The starting design is a helical minibinder of 74 residues that rests its second and third helices against a tRNA-specific adenosine deaminase from the Terrabacteria group.

Target sequence: MICLNEKHIQYMQLALEEARAAFKLGEVPIGAVIVIGDDVVARAHNMKEQWKDATAHAELVAIKEAVQKLGHWRYLKDAALYVTIEPCPMCAGAMVQSRIEKVVYGAADPKAGAMGSLMNLAQDPRLNHRVEVVAGVLEEECSELMKEFFRRLRK

Starting binder: NIRTIAREYLRELEASGQSPEEYYMAFVFSYGYDYYDFGPLLSEEDNEAIDDFEDAADAGDDDAVVAAARRLAQ

The predicted pose of the binder on its target:
Amino acid sequence: MICLNEKHIQYMQLALEEARAAFKLGEVPIGAVIVIGDDVVARAHNMKEQWKDATAHAELVAIKEAVQKLGHWRYLKDAALYVTIEPCPMCAGAMVQSRIEKVVYGAADPKAGAMGSLMNLAQDPRLNHRVEVVAGVLEEECSELMKEFFRRLRK
Amino acid sequence: NIRTIAREYLRELEASGQSPEEYYMAFVFSYGYDYYDFGPLLSEEDNEAIDDFEDAADAGDDDAVVAAARRLAQ
Repeated sequence: MICLNEKHIQYMQLALEEARAAFKLGEVPIGAVIVIGDDVVARAHNMKEQWKDATAHAELVAIKEAVQKLGHWRYLKDAALYVTIEPCPMCAGAMVQSRIEKVVYGAADPKAGAMGSLMNLAQDPRLNHRVEVVAGVLEEECSELMKEFFRRLRK
Repeated sequence: NIRTIAREYLRELEASGQSPEEYYMAFVFSYGYDYYDFGPLLSEEDNEAIDDFEDAADAGDDDAVVAAARRLAQ
């Protein structure tokens, strides 16, 4: 069977396409997609500079797009969110609030990551919802894009 | 500030149990986010040290990675 890992790779490739779009806009190249069943219900990337909105992270934009398409945040209960870089505390909290079932991320963020690196809001027992975490899907590709962006930004 | 980032990298590296090259992404994210938010306030010397850091990490030269981080931390 096409195993769950191969589906994760396919959806992470779509998130990487979004990340590359952000790169071209001069945005930190992070991309996200939201999937329910086999349907991609939202695709987004970082828009912090374009929208002059410090909270316009790929994950949050994707959640808002999905809710608008589906009609309510409650419909995300069966959703998987694919994101190229480990979510920060803001986006991890947004996933808990939105009752997202699963997050799949590419590369860890040792300095801002809130799903295993600095803390783990996905599995904090004090919260009233748990998000399943799958890490490391296309990890090298996701991290190389970030490295390339920050190198070019300095030059 | 790049000095603070470099000092944090060196401190956290020791606690992480990873090689300098394996923990390199911690520096990349710390420095990259600050540079993106606050712009290019780096001296030519600091830029050179960051170039050496990046080159060393790409080469897998752990001693050179640590040496570049120490230059930035001063």

Binder helix 2 lays mostly hydrophobic side chains between the target's D109–K111 loop and the target helix bearing M146 and F150. Acidic residues on binder helix 3 pair with target R151, R154 and K155. All structures and outcomes here come from computer prediction, with nothing measured in an assay. Every substitution is in the binder, and each mutant is compared with the current lead, initially this design.

What happens with M25->D and F29->W, when M25 lies against target S143 and K147, and F29 nestles among target I85, D109, P110 and M146? Predicted affinity falls. No reliable pose emerges, though a partly buried charge or an oversized ring could be responsible.

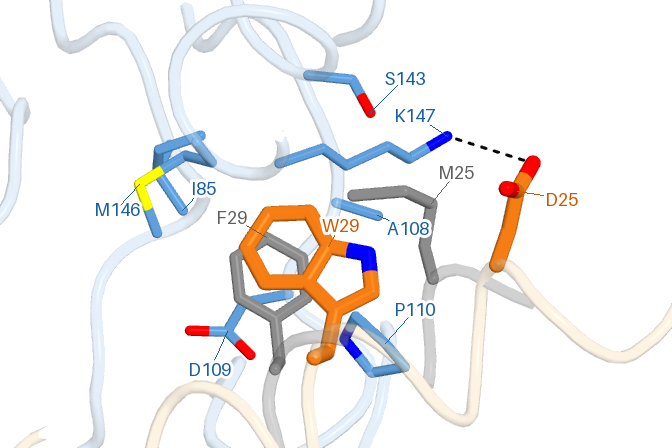
F29->W and M25->D near target I85, P110 and M146, with old side chains gray, new ones orange and target residues blue. In every panel, a dashed line is a polar contact in that particular model; a bond that most other predictions lack is treated as absent in the text.

How about M25->S, G32->W and Y36->M? Besides M25, these replace a glycine grazing target F150 and a tyrosine that hydrogen-bonds to the target's G26 backbone and touches its V28, E49, F149 and L153. The mutant comes out behind in the prediction. Its placement is uncertain, leaving the cause open.

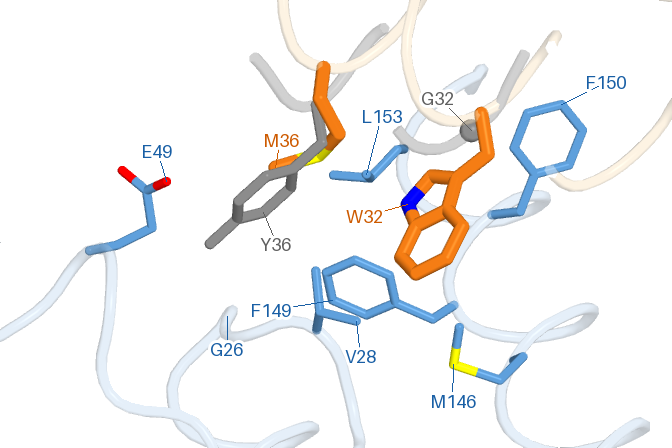
Y36->M and G32->W near target V28, F149 and F150.

What do E12->D and G32->I do, shortening the acid paired with target K111 and enlarging that glycine beside target F150? The modelled interface improves greatly, and both substitutions enter the current lead. D12 loses the salt bridge, while I32 meets target V28, F149 and F150, and binder F27 and Y31 also reach F150. Filling a hydrophobic gap is the likely gain, although neither substitution is tested alone.

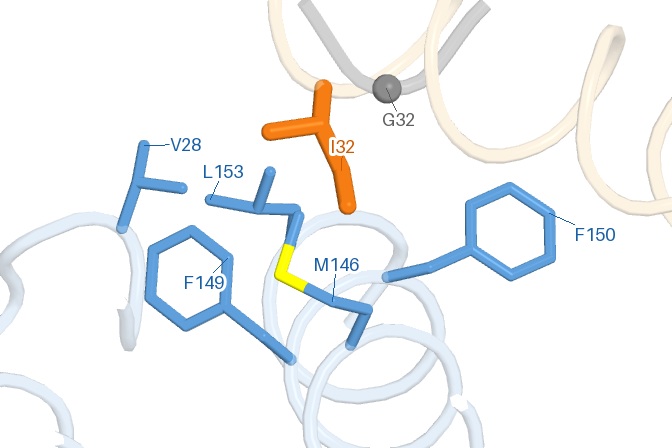
G32->I beside target V28, F149 and F150.

What follows from F27->Y, F29->N and D51->E, which alter a ring on target F150, the ring between target I85 and M146, and a salt bridge to target R154? Predicted binding is much weaker. There is no dependable pose, but a small polar asparagine probably suits the largely hydrophobic pocket poorly.

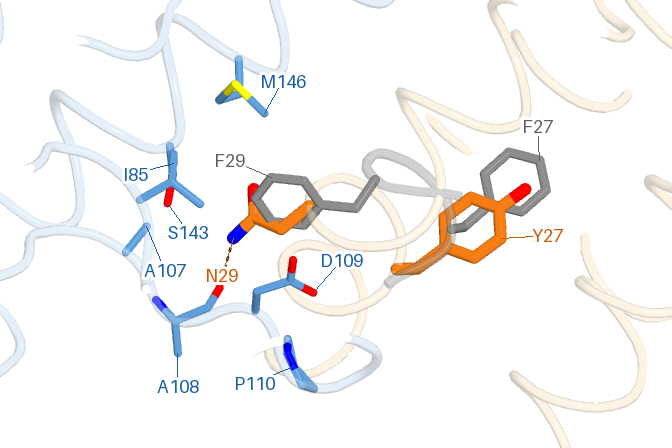
F29->N and F27->Y, with target I85, P110 and M146.

S30 touches target K111, Y35 touches target L153, and D51 pairs with target R154, so how do S30->Q, Y35->L and D51->Q fare? The modelled interface deteriorates sharply. Both glutamines hydrogen-bond to the old partners, but L35 loses hold of the target. The new bonds apparently cannot repay the lost packing and charge pairing.

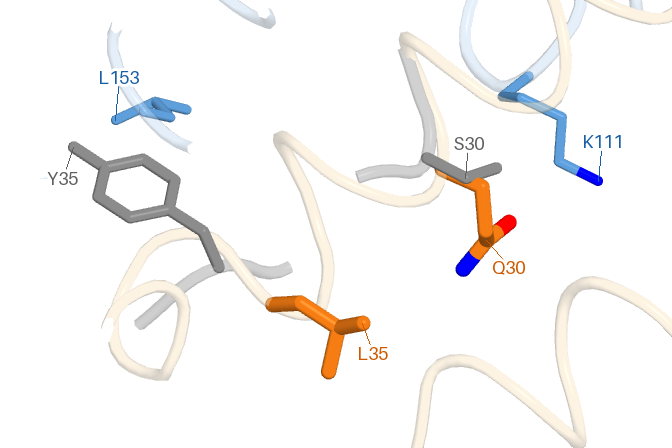
S30->Q and Y35->L beside target K111 and L153.

Does it matter if Y24->Q replaces a ring skimming target K147 and F150, while I32->L reshapes the side chain on target V28, F149 and F150? Predicted affinity is about level, and the lead stays. Q24 still skims target K147, and L32 keeps both target phenylalanines, suggesting that either aliphatic shape serves.

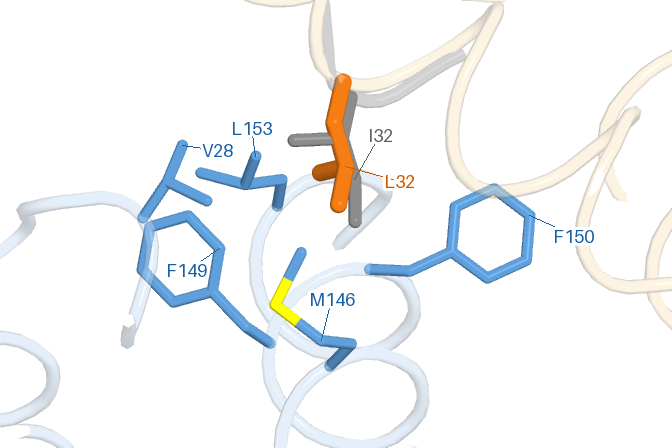
I32->L beside target V28, F149 and F150.

What of M25->P, V28->D and S30->D, at positions touching target S143 and K147, target K147 and F150, and target K111, respectively? This mutant comes out far behind in the prediction and has no trustworthy placement. Proline may disturb helix 2, and aspartate is a poor partner for a phenylalanine face.

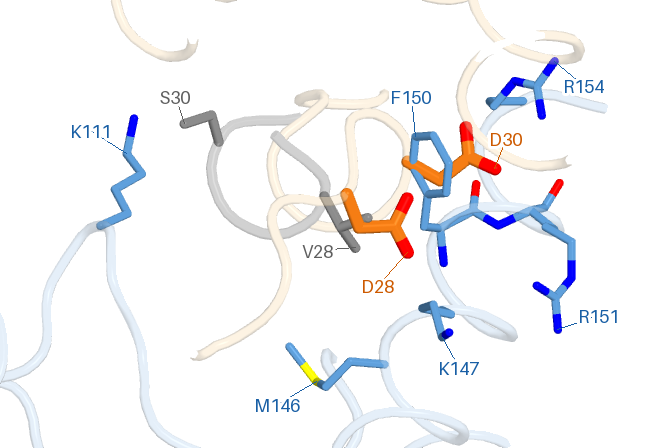
S30->D and V28->D laid onto the earlier design's pose, near target K111, K147 and F150.

How do rings fare in M25->H and I32->Y, replacing the methionine on target S143 and K147 and the isoleucine on target V28, F149 and F150? Predicted affinity falls steeply. With the pose unresolved, crowding by tyrosine is only a guess, and histidine may contribute.

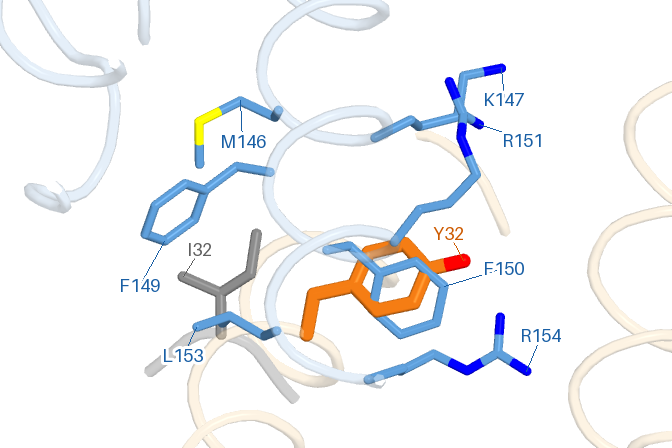
I32->Y laid onto the earlier design's pose, near target F149, F150 and L153.

What comes of Y23->R and D34->E, given that Y23 leans on target P110 and D34 has no lasting partner? Predicted binding is essentially unchanged, so neither is kept. R23 only brushes the proline and E34 stays free, which suggests that these positions are peripheral.

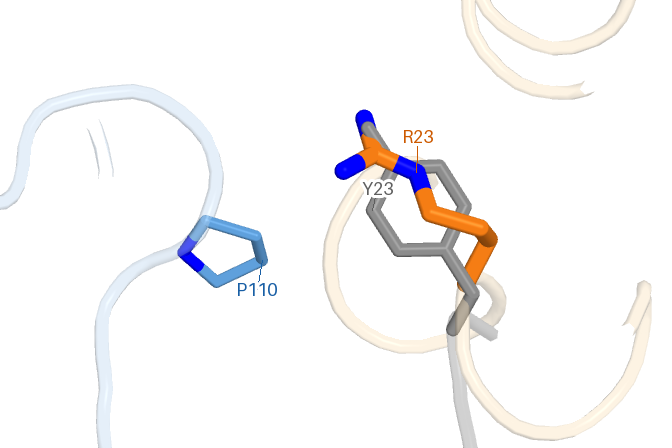
Y23->R beside target P110.

Where do V28->L, F29->Y and D58->Q take the design? Binder V28 sits on target K147 and F150, F29 fills its pocket, and D58 pairs with target K147. The modelled interface deteriorates. L28 and Y29 keep their neighbours, but the D58 salt bridge goes and binder I32 leaves target F149 and F150, perhaps displaced by added bulk nearby.

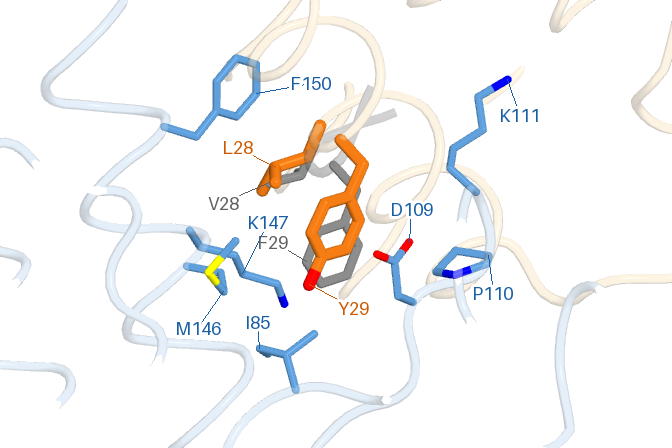
F29->Y and V28->L among target I85, M146, K147 and F150.

And M25->Q, Y31->S and D51->E, where M25 meets target S143 and K147, Y31 covers target F150 and R154, and D51 pairs with that arginine? Predicted binding is weaker. Q25 hydrogen-bonds to target S143 and the A108 backbone, but S31 and E51 largely release target R154, a plausible source of the loss.

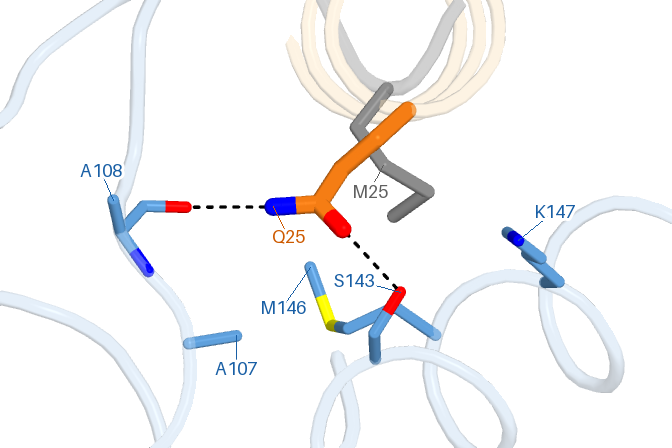
M25->Q near target A108, S143 and K147.

What is the effect of A26->K, next to target P110, with D51->P at the salt bridge to target R154? Predicted affinity falls. K26 still touches target P110, whereas P51 has no steady partner and may also distort helix 3.

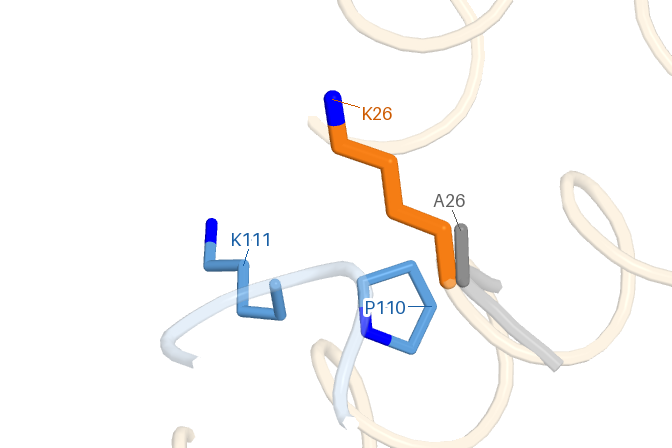
A26->K beside target P110 and K111.

How does the prediction respond to F29->Y in the pocket, S30->W against target K111, and E54->D at a salt bridge to target R151? The mutant roughly ties with the current lead, which stays. Y29 adds a hydrogen bond to the target's A108 backbone, W30 lies on the lysine, and D54 keeps the bridge. Tyrosine thus seems tolerable at 29, at least in this company.

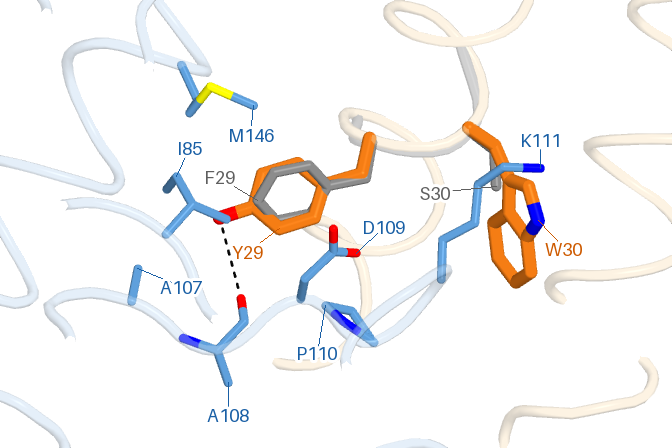
F29->Y and S30->W near target A108, P110 and K111.

What about M25->V, F29->Q and N47->Y, changing the contact with target S143 and K147, the pocket ring, and a residue whose backbone hydrogen-bonds to target R154? Predicted binding is far weaker, with no convincing pose. Removing the ring at 29 is again a suspect, though it is not isolated.

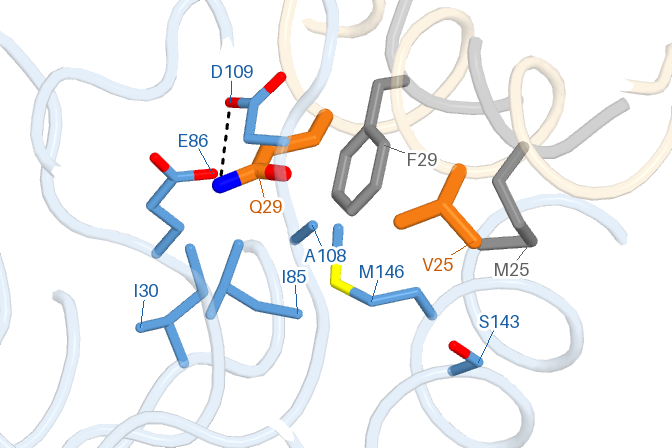
F29->Q and M25->V near target I85, S143 and M146.

Neither T4 nor E21 steadily touches the target, so what do T4->R and E21->Q bring? Predicted affinity rises, and this mutant becomes the current lead. Neither new residue makes a lasting contact, so the interface offers no explanation.

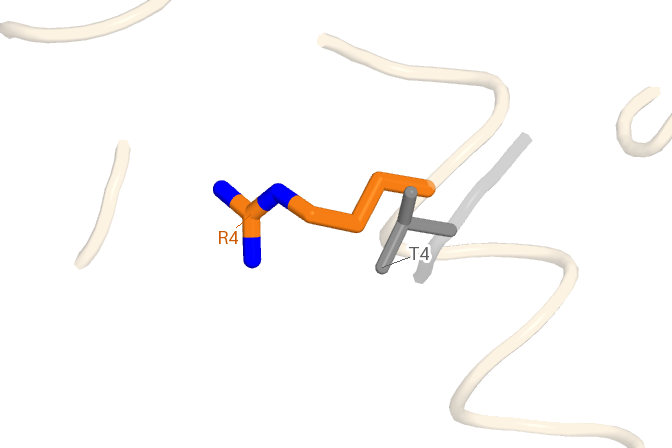
T4->R, with no target residue close enough to draw.

What if V28->L, on target K147 and F150, accompanies D58->P, at the salt bridge to that lysine? The pair comes out behind in the prediction. L28 retains both neighbours, while P58 engages nothing. Both mutants with L28 also lose this bridge, so the leucine's own effect remains unknown.

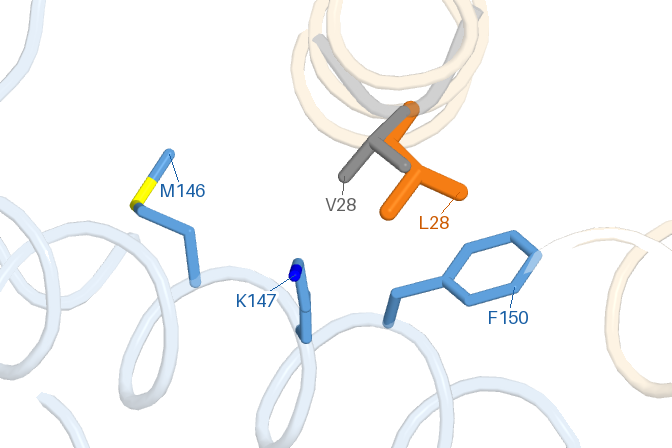
V28->L beside target M146, K147 and F150.

How do E8->K, A26->E and S30->F play out, with E8 and S30 just brushing target K111 and A26 resting on target P110? The modelled interface deteriorates badly. K8 loses touch, E26 stays on the proline and F30 meets the lysine. Contacts explain little here, but K8 might be repelled by target K111, and E26 by target D109.

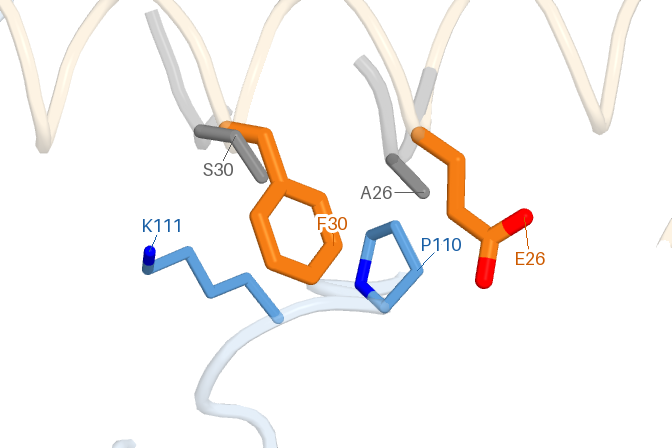
A26->E and S30->F beside target P110 and K111.

What results from A15->R, P40->G and V66->L, when only the loop residue P40 even grazes the target, at L153? The mutant comes out ahead in the prediction, and all three substitutions join the current lead. None of the new residues holds a target contact, so an effect on the binder's own shape is only conjecture.

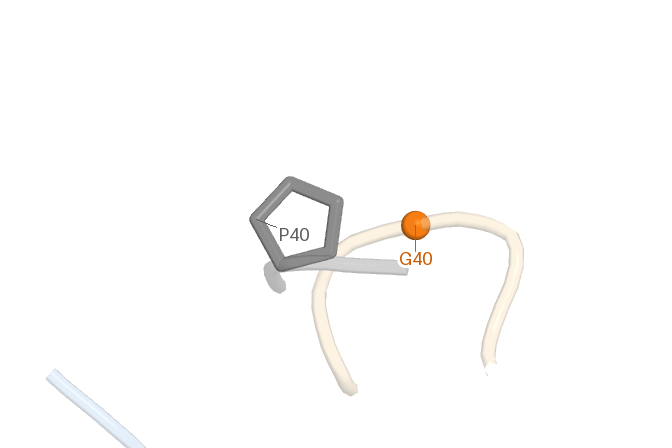
P40->G, with the old binder laid onto the new pose and no target residue near enough to draw.

How do F29->K, Y35->V and D51->E compare with the pocket ring, the tyrosine on target L153 and the aspartate paired with target R154? Predicted affinity falls a long way. K29 forms a salt bridge with target D109 but abandons target I85 and P110. V35 keeps its partner, and E51 scarcely reaches the arginine. The new charge pair seems a poor trade for the ring and the old bridge.

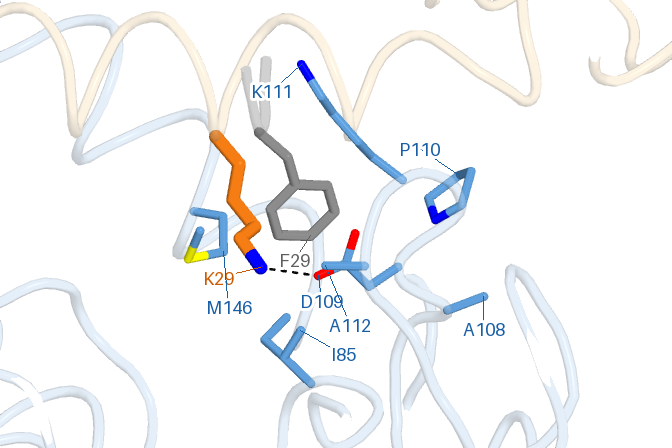
F29->K among target I85, D109, P110 and M146.

The best design overall carries T4->R, E12->D, A15->R, E21->Q, G32->I, P40->G and V66->L, and its predicted binding is far stronger than that of the start.

Final binder: NIRRIAREYLRDLERSGQSPQEYYMAFVFSYIYDYYDFGGLLSEEDNEAIDDFEDAADAGDDDAVLAAARRLAQ

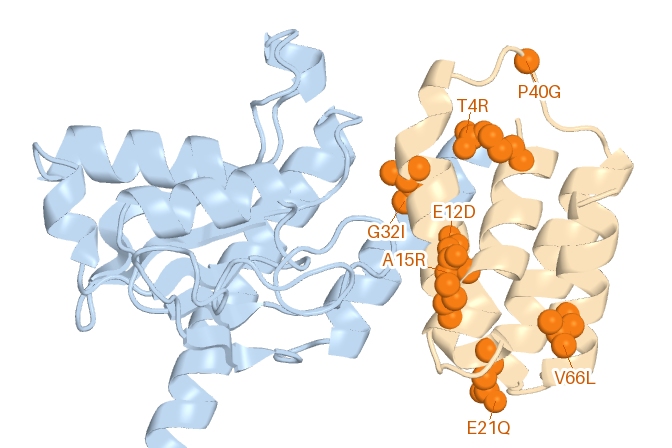
The whole final complex, target pale blue and binder pale orange, with side chains that differ from the start as orange spheres.

Against this target, the predictions favor a hydrophobic helix flanked by acids. Binder position 29 does best with a single aromatic ring, phenylalanine or possibly tyrosine, among target I85, D109, P110 and M146. Position 32 suits isoleucine or leucine against target F149 and F150. Binder M25, V28, Y31 and Y35 extend this nonpolar surface along the target helix, while binder Y33 hydrogen-bonds to target D109.

On helix 3, the favored pattern pairs binder D51, E54 and D58 with target R154, R151 and K147. Length appears to matter at 51, where glutamate makes little contact, more than at 54, where aspartate keeps the bridge. The predictions discourage polar nonaromatic residues at 29, large rings at 32, prolines in the contact helices, and exchanging packing or salt bridges for extra hydrogen bonds. Because the substitutions come in groups, each of these preferences is an inference.